# Design review: a nanobody against molybdopterin synthase sulfur carrier subunit

The target is the molybdopterin synthase sulfur carrier subunit from Actinomycetes.

Target sequence: MATGRIRYWAAAKEAAGVAEESFEAATLDELMTKITENRAELARVVGRSSFLVDGAPVGLRAHDSVVLGEGVTVEVLPPFAGG

Starting nanobody, numbered sequentially along the chain: EVQLVESGGGLVQPGGSLRLSCAASGRISSNHILAWYRQAPGKGRELVAGIDKDGETNYADSVKGRFTISRDNAKNTLYLQMNSLRPEDTAVYYCAAIEQSAWDSPGGRGELKVYWGQGTLVTVSS

Computed backbone of the complex, before any changes:
């Protein structure tokens, strides 16, 4: 279990209603579950998004295998608008 | 390929200001997000500020109102103006270009590739 910050870009920011928020989670999968709970539009955007963990792309790794460290920053990058 | 070289770091007192520059040696395409990250010793690399192709900015809450990201496409250069600096801003600052590709690929999102500079040290100390 780690405390960190998640940052939302573009459509994810609009869907979340904030640019950044704190979280507690041990894996990327747990984080995705928590941020999308009762947030149907954010869930839809996250499903189309790529992620960075401390600036490193997650790529094709299973989200439950991506362990989050204390003080981590996660970024949600949906397809770039307009491009 | 994109190569990035940061400059402008140094030692500054709390409350001071610095302006970081990042010169790109390749062409920054319209598909890149440009960003500044920082990494304090023993900590993970965190996003400080980013700017997309449309000029939309994204700032960490810890720096919002104090730092300003900007870009000069004619000079292929990214800037970070840092005002009201605090000791907790001490870190190596990295310029990054984030490339998204294959966004219309069947069955998935595009891949991200991050190009990094070598970093410039900012020390905020009394």
């Amino acid at each position: 279990m780690a405390t960190g910050r998640i940052r939302y870009w573009a459509a994810a920011k609009e869907a979340a209603g904030v640019a950044e928020e704190s979280f507690e989670a041990a894996t990327l999968d747990e984080l995705m579950t928590k941020i999308t709970e009762n947030r149907a539009e954010l869930a839809r955007v996250v499903g189309r998004s790529s992620f960075l963990v401390d600036g490193a792309p997650v790529g094709l790794r299973a989200h439950d295998s991506v362990v989050l460290g204390e003080g981590v920053t996660v970024e949600v990058l949906p397809p770039f608008a307009g491009g | 390929e994109v190569q990035l070289v940061e400059s402008g770091g140094g030692l500054v007192q709390p409350g001071g200001s610095l302006r970081l520059s990042c010169a790109a040696s390749g062409r920054i395409s319209s598909n890149h997000i440009l960003a500044w990250y920082r990494q304090a010793p023993g900590k993970g690399r965190e996003l400080v500020a980013g700017i997309d192709k449309d000029g939309e900015t994204n700032y960490a809450d810890s720096v919002k109102g104090r730092f300003t990201i900007s870009r000069d496409n004619a000079k292929n250069t990214l800037y970070l103006q840092m005002n009201s600096l605090r000791p907790e801003d001490t870190a190596v600052y990295y310029c990054a270009a984030i490339e998204q590709s294959a966004w219309d690929s069947p069955g998935g999102r595009g891949e991200l590739k991050v190009y990094w500079g070598q970093g410039t040290l900012v020390t905020v100390s009394s």

All structures and outcomes here come from computational prediction of the interface, and none is measured.

## 1. G50W

G50W is predicted to be harmful, so the starting design remains the parent. The binder's G50, in CDR2, only grazes target W9, and with tryptophan there the complex cannot be modelled with confidence. There may be too little room for a large ring.

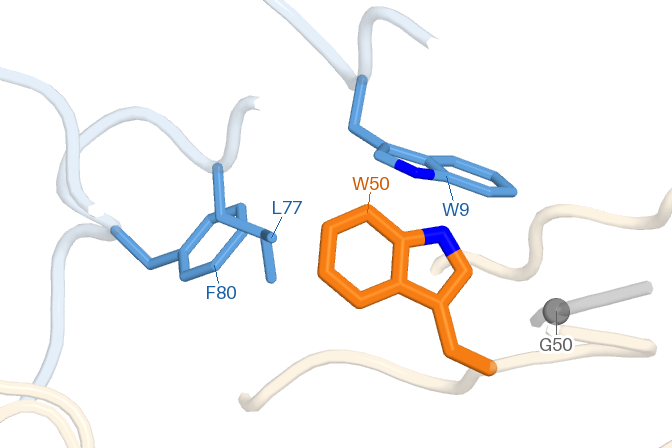
G50W near target W9, L77 and F80, with the old side chain gray, the new one orange and target residues blue. Only one of the repeated predictions is pictured each time, with dashes for its possible hydrogen bonds; some don't hold up in repeat predictions, and the text doesn't count them.

## 2. W103S

With W103S, predicted binding is unchanged, and the parent stays. The CDR3 tryptophan rests against target P79, whereas serine finds no lasting partner. Despite its size, the ring appears to contribute little.

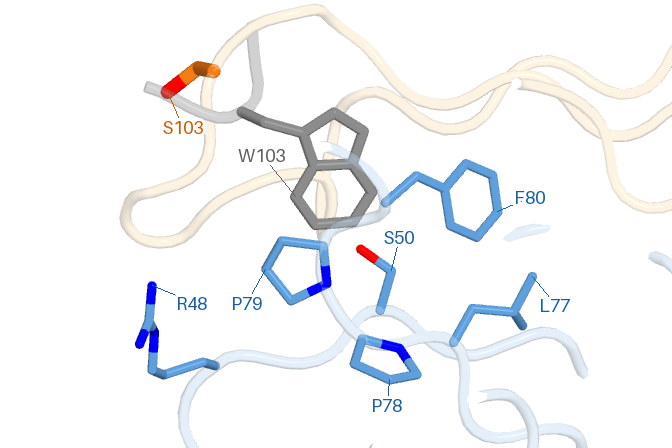
W103S with target R48, S50, P79 and F80.

## 3. R109H

R109H is predicted to be harmless and is not carried forward. The CDR3 arginine skims target S49, S50 and G59. Histidine hydrogen-bonds to the backbone of target G47 and S49 and lies against R48, but this closer engagement brings no net benefit.

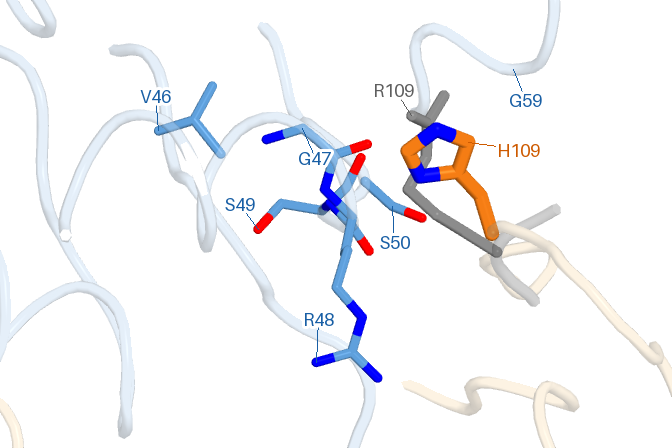
R109H beside target V46 to S50 and G59.

## 4. N58R+Y59L+L112E

N58R+Y59L+L112E brings a large predicted loss and is dropped. In the parent's CDR2, N58 and the Y59 backbone hydrogen-bond to target R7, while CDR3's L112 sits against target S50, L52 and P57. The mutant has no reliable bound model. Arginine could repel target R7, and glutamate would bring charge to a largely nonpolar patch, but no single swap can be blamed.

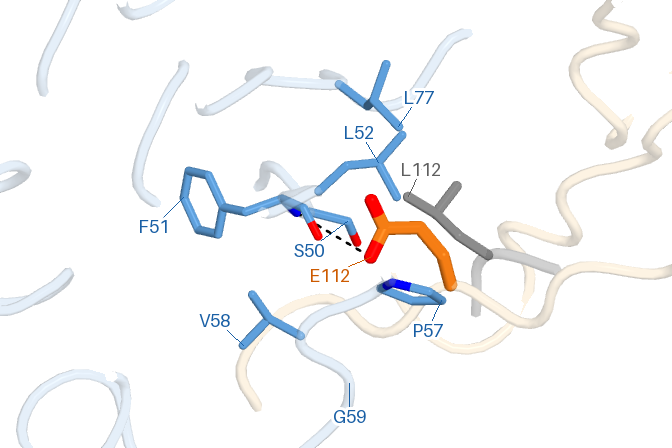
L112E among target S50, L52, P57 and L77.

## 5. K53P

K53P improves predicted binding, and this mutant becomes the parent. The CDR2 lysine hardly reaches target A81. Proline instead lies against target F80, and the neighboring binder residue D52 gains contact with target W9 and F80. A nonpolar side chain probably suits this aromatic surface better than a flexible, charged one.

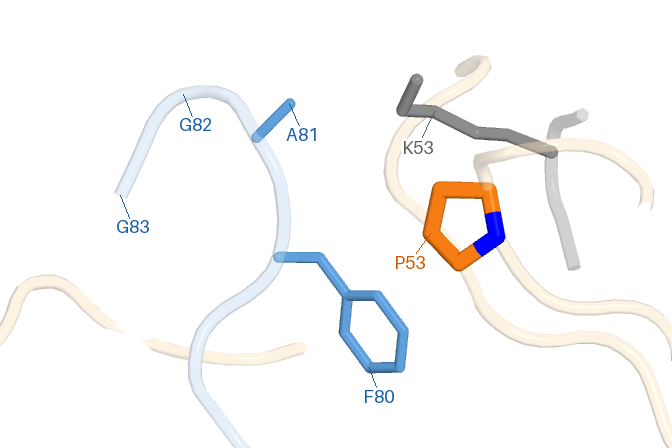
K53P next to target F80, A81, G82 and G83.

## 6. Q100E

Q100E makes no predicted difference, so glutamine stays. In CDR3, Q100 hydrogen-bonds to the backbone of target P78 and F80 and leans on F80. Glutamate keeps both interactions with F80 but loses the bond to P78, plausibly because it lacks an amide donor. That bond seems dispensable.

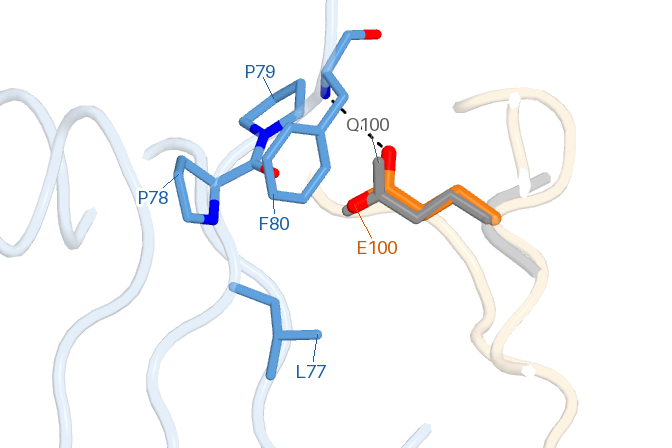
Q100E alongside target L77, P78, P79 and F80.

## 7. L112F

Predicted binding is sharply reduced by L112F, and the parent keeps leucine. The binder's L112 nestles among target S50, L52, P57 and L77, of which phenylalanine retains only S50 and L77. Elsewhere, binder N58 loses its hydrogen bond to target R7, and binder I98 leaves target L77. The flat, larger ring may fit poorly enough to shift the whole nanobody.

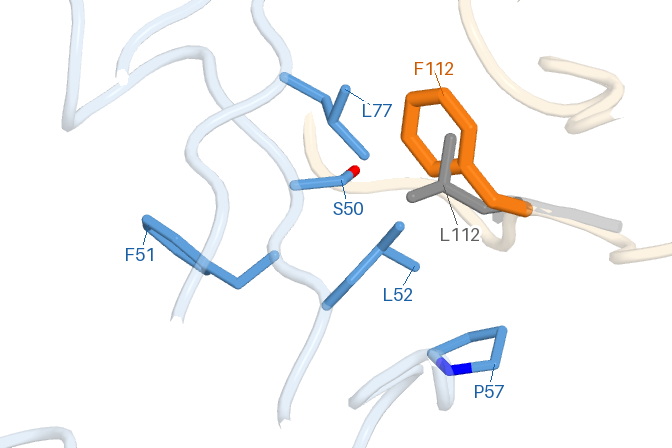
L112F with target S50, L52, P57 and L77.

## 8. I51W+Q100W+L112W

I51W+Q100W+L112W is predicted to be harmful and is set aside. Binder position 51 only brushes target W9 with either side chain. The binder's W100 touches target P79 and F80 without glutamine's hydrogen bonds, and its W112 keeps only target L77. Binder I33 and D52 also part from target F80. The result fits the idea that position 112 dislikes aromatic bulk, though the other swaps may contribute.

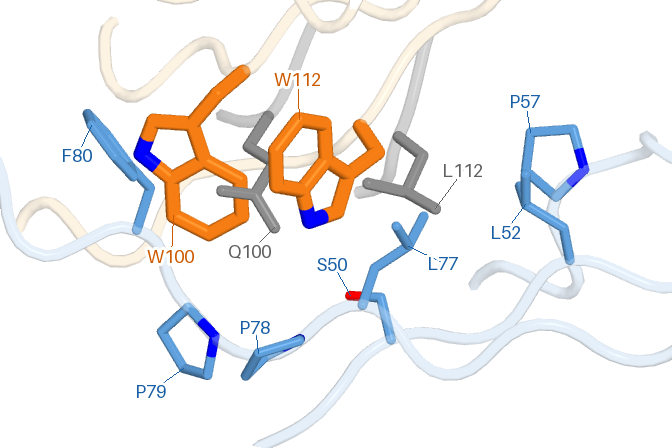
L112W and Q100W with target L52, P57, L77, P79 and F80.

## 9. S101L+G107S+G110P

S101L+G107S+G110P gives a predicted gain, and all three CDR3 swaps enter the parent. Position 101 makes no stable contact before or after, while S107 comes just within reach of target L60. Binder P110 preserves glycine's backbone hydrogen bond to target S50 and adds contact with P79. Binder R109 now bonds to the backbone of target V46 and S49 and touches G47. Replacing glycines may steady the loop, but the swaps' shares cannot be separated.

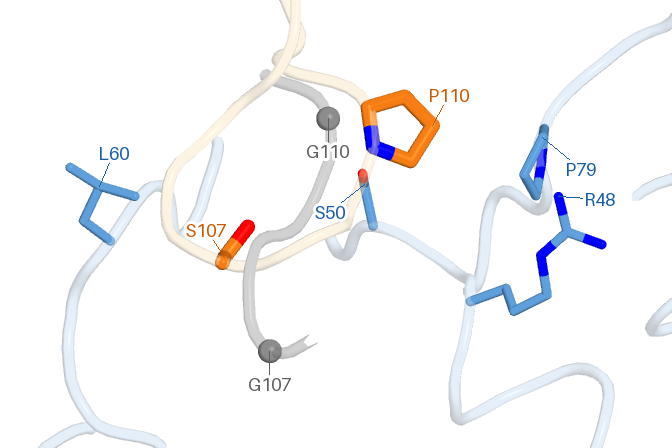
G110P and G107S near target R48, S50, L60 and P79.

## 10. P53L

P53L leaves predicted binding unchanged, and proline is retained. Leucine covers target F80 as proline does, while binder Q100 gains target P79 and binder L112 loses target L77. This suggests that nonpolar contact matters more at position 53 than proline's rigidity.

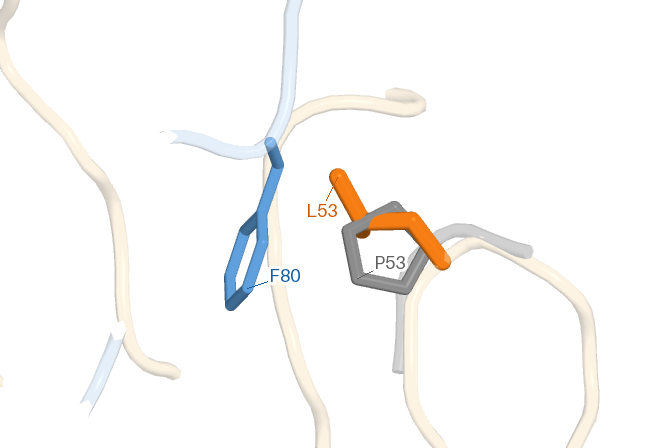
P53L beside target F80.

## 11. I33L+Y59R+R109Q

A predicted loss follows from I33L+Y59R+R109Q, so the parent stands. In CDR1, L33 keeps target W9 and F80 but gives up L77. Binder R59 lacks tyrosine's backbone hydrogen bond to target R7, perhaps through charge repulsion. Binder Q109 still bonds to the backbone of target S49 and picks up R48, but releases V46, G47 and F51. Any of these changes could be responsible.

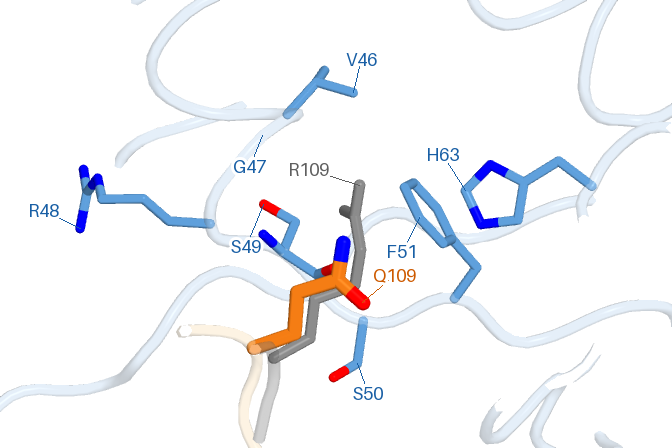
R109Q with target V46 to F51 and H63.

## 12. E56D

E56D is predicted to be harmless and is not adopted. The CDR2 glutamate scarcely meets target K13, whereas the shorter aspartate forms a salt bridge with it, and the backbone of binder T57 bonds to the same lysine. The cost of removing water from these groups may cancel their attraction.

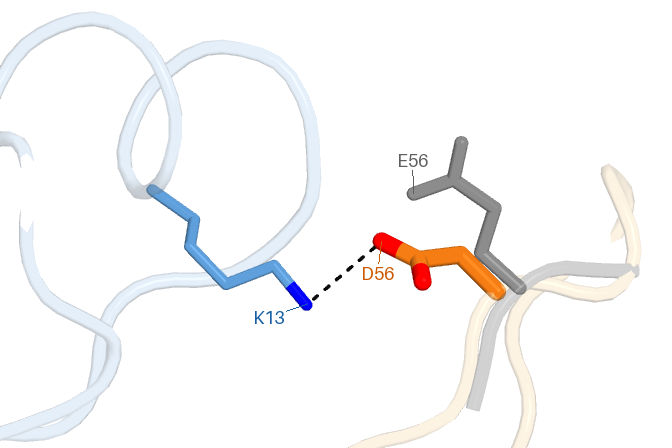
E56D next to target K13.

## 13. I33M+N58D+Y59H

Predicted binding holds level with I33M+N58D+Y59H, leaving the parent in place. Binder M33 matches isoleucine's contacts with target W9, L77 and F80, and binder H59 keeps the backbone bond to target R7. Binder D58 stays against target W9 and trades hydrogen bonds to R7 and Y8 for salt bridges with R7 and K13. An acid seems compatible with this basic patch, although lost contacts, such as binder D52 with target W9, may offset any benefit.

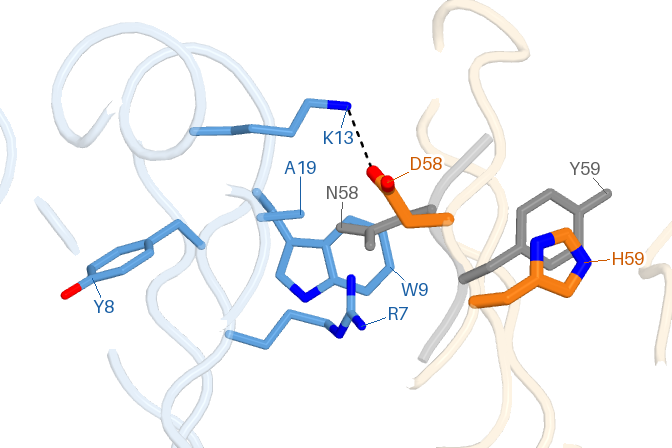
N58D and Y59H near target R7, Y8, W9 and K13.

## 14. N31S

N31S produces neither a predicted gain nor a loss and is left out. The CDR1 asparagine has only glancing contact with target F80, and serine has no consistent contact, so the position looks peripheral. Binder L112 again slips from target L77 without evident cost.

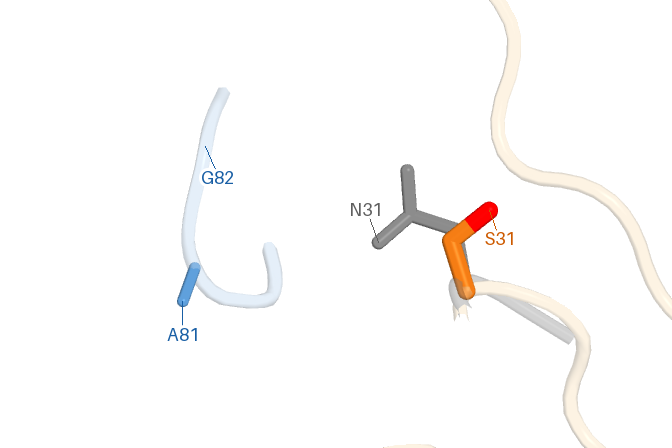
N31S with target A81 and G82.

## 15. P110E

P110E is predicted to be harmless, and the parent keeps proline. Glutamate maintains both the backbone hydrogen bond to target S50 and the contact with P79. Binder R109 loses its bonds to target V46 and S49, while framework residue D61 gains a salt bridge with target R7 and a backbone bond to E20. These shifts may balance, and proline itself appears unnecessary.

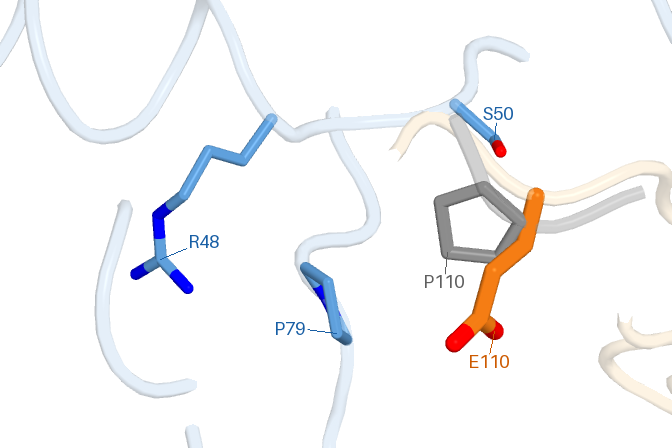
P110E beside target R48, S50 and P79.

## 16. T57L

T57L is predicted to be helpful and is carried forward. Threonine and leucine at this CDR2 position both merely graze target K13. Binder E56 moves near the like-charged target E14, and binder L112 loses target L77. These contacts do not explain the gain.

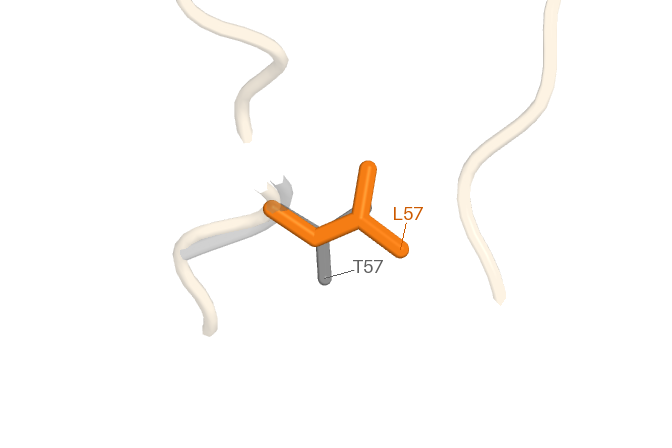
T57L, with no target residue close enough to be drawn.

## The resulting design

The best design is K53P+T57L+S101L+G107S+G110P. Its predicted binding is greatly improved over the start, and its interface is modelled with moderate confidence.

Final sequence: EVQLVESGGGLVQPGGSLRLSCAASGRISSNHILAWYRQAPGKGRELVAGIDPDGELNYADSVKGRFTISRDNAKNTLYLQMNSLRPEDTAVYYCAAIEQLAWDSPSGRPELKVYWGQGTLVTVSS

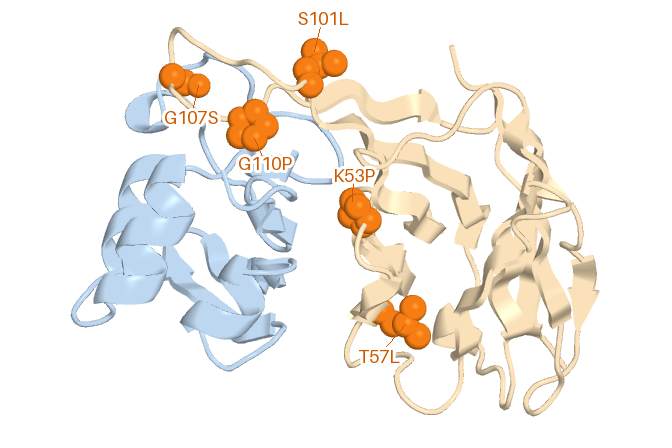
The final complex, with the target pale blue, the binder pale orange and side chains that differ from the start as orange spheres.

## What this target wants

The predictions favor nonpolar cover for target W9, L77 and F80, supplied by isoleucine at binder position 33 and proline or leucine at 53. They also favor leucine at 112, against target S50, L52 and P57, with binder V114 and W116 covering target P57 and G55.

Polar contacts surround this core. Binder N58 and the Y59 backbone engage target R7, and framework residues Y37 and D61 pair with target E75 and R5, respectively. Glutamine or glutamate at binder position 100 bonds to the target F80 backbone, while the backbone of position 110 bonds to target S50. Leucine at 57 is favored for unclear reasons, and S101L+G107S+G110P is supported as a set.

The predictions argue against tryptophan at binder position 50 and aromatic rings at 112. Glutamate at 112 and arginine at 58 or 59 are suspect too, though seen only in combined mutants. An added salt bridge or hydrogen bond does not by itself ensure a predicted gain.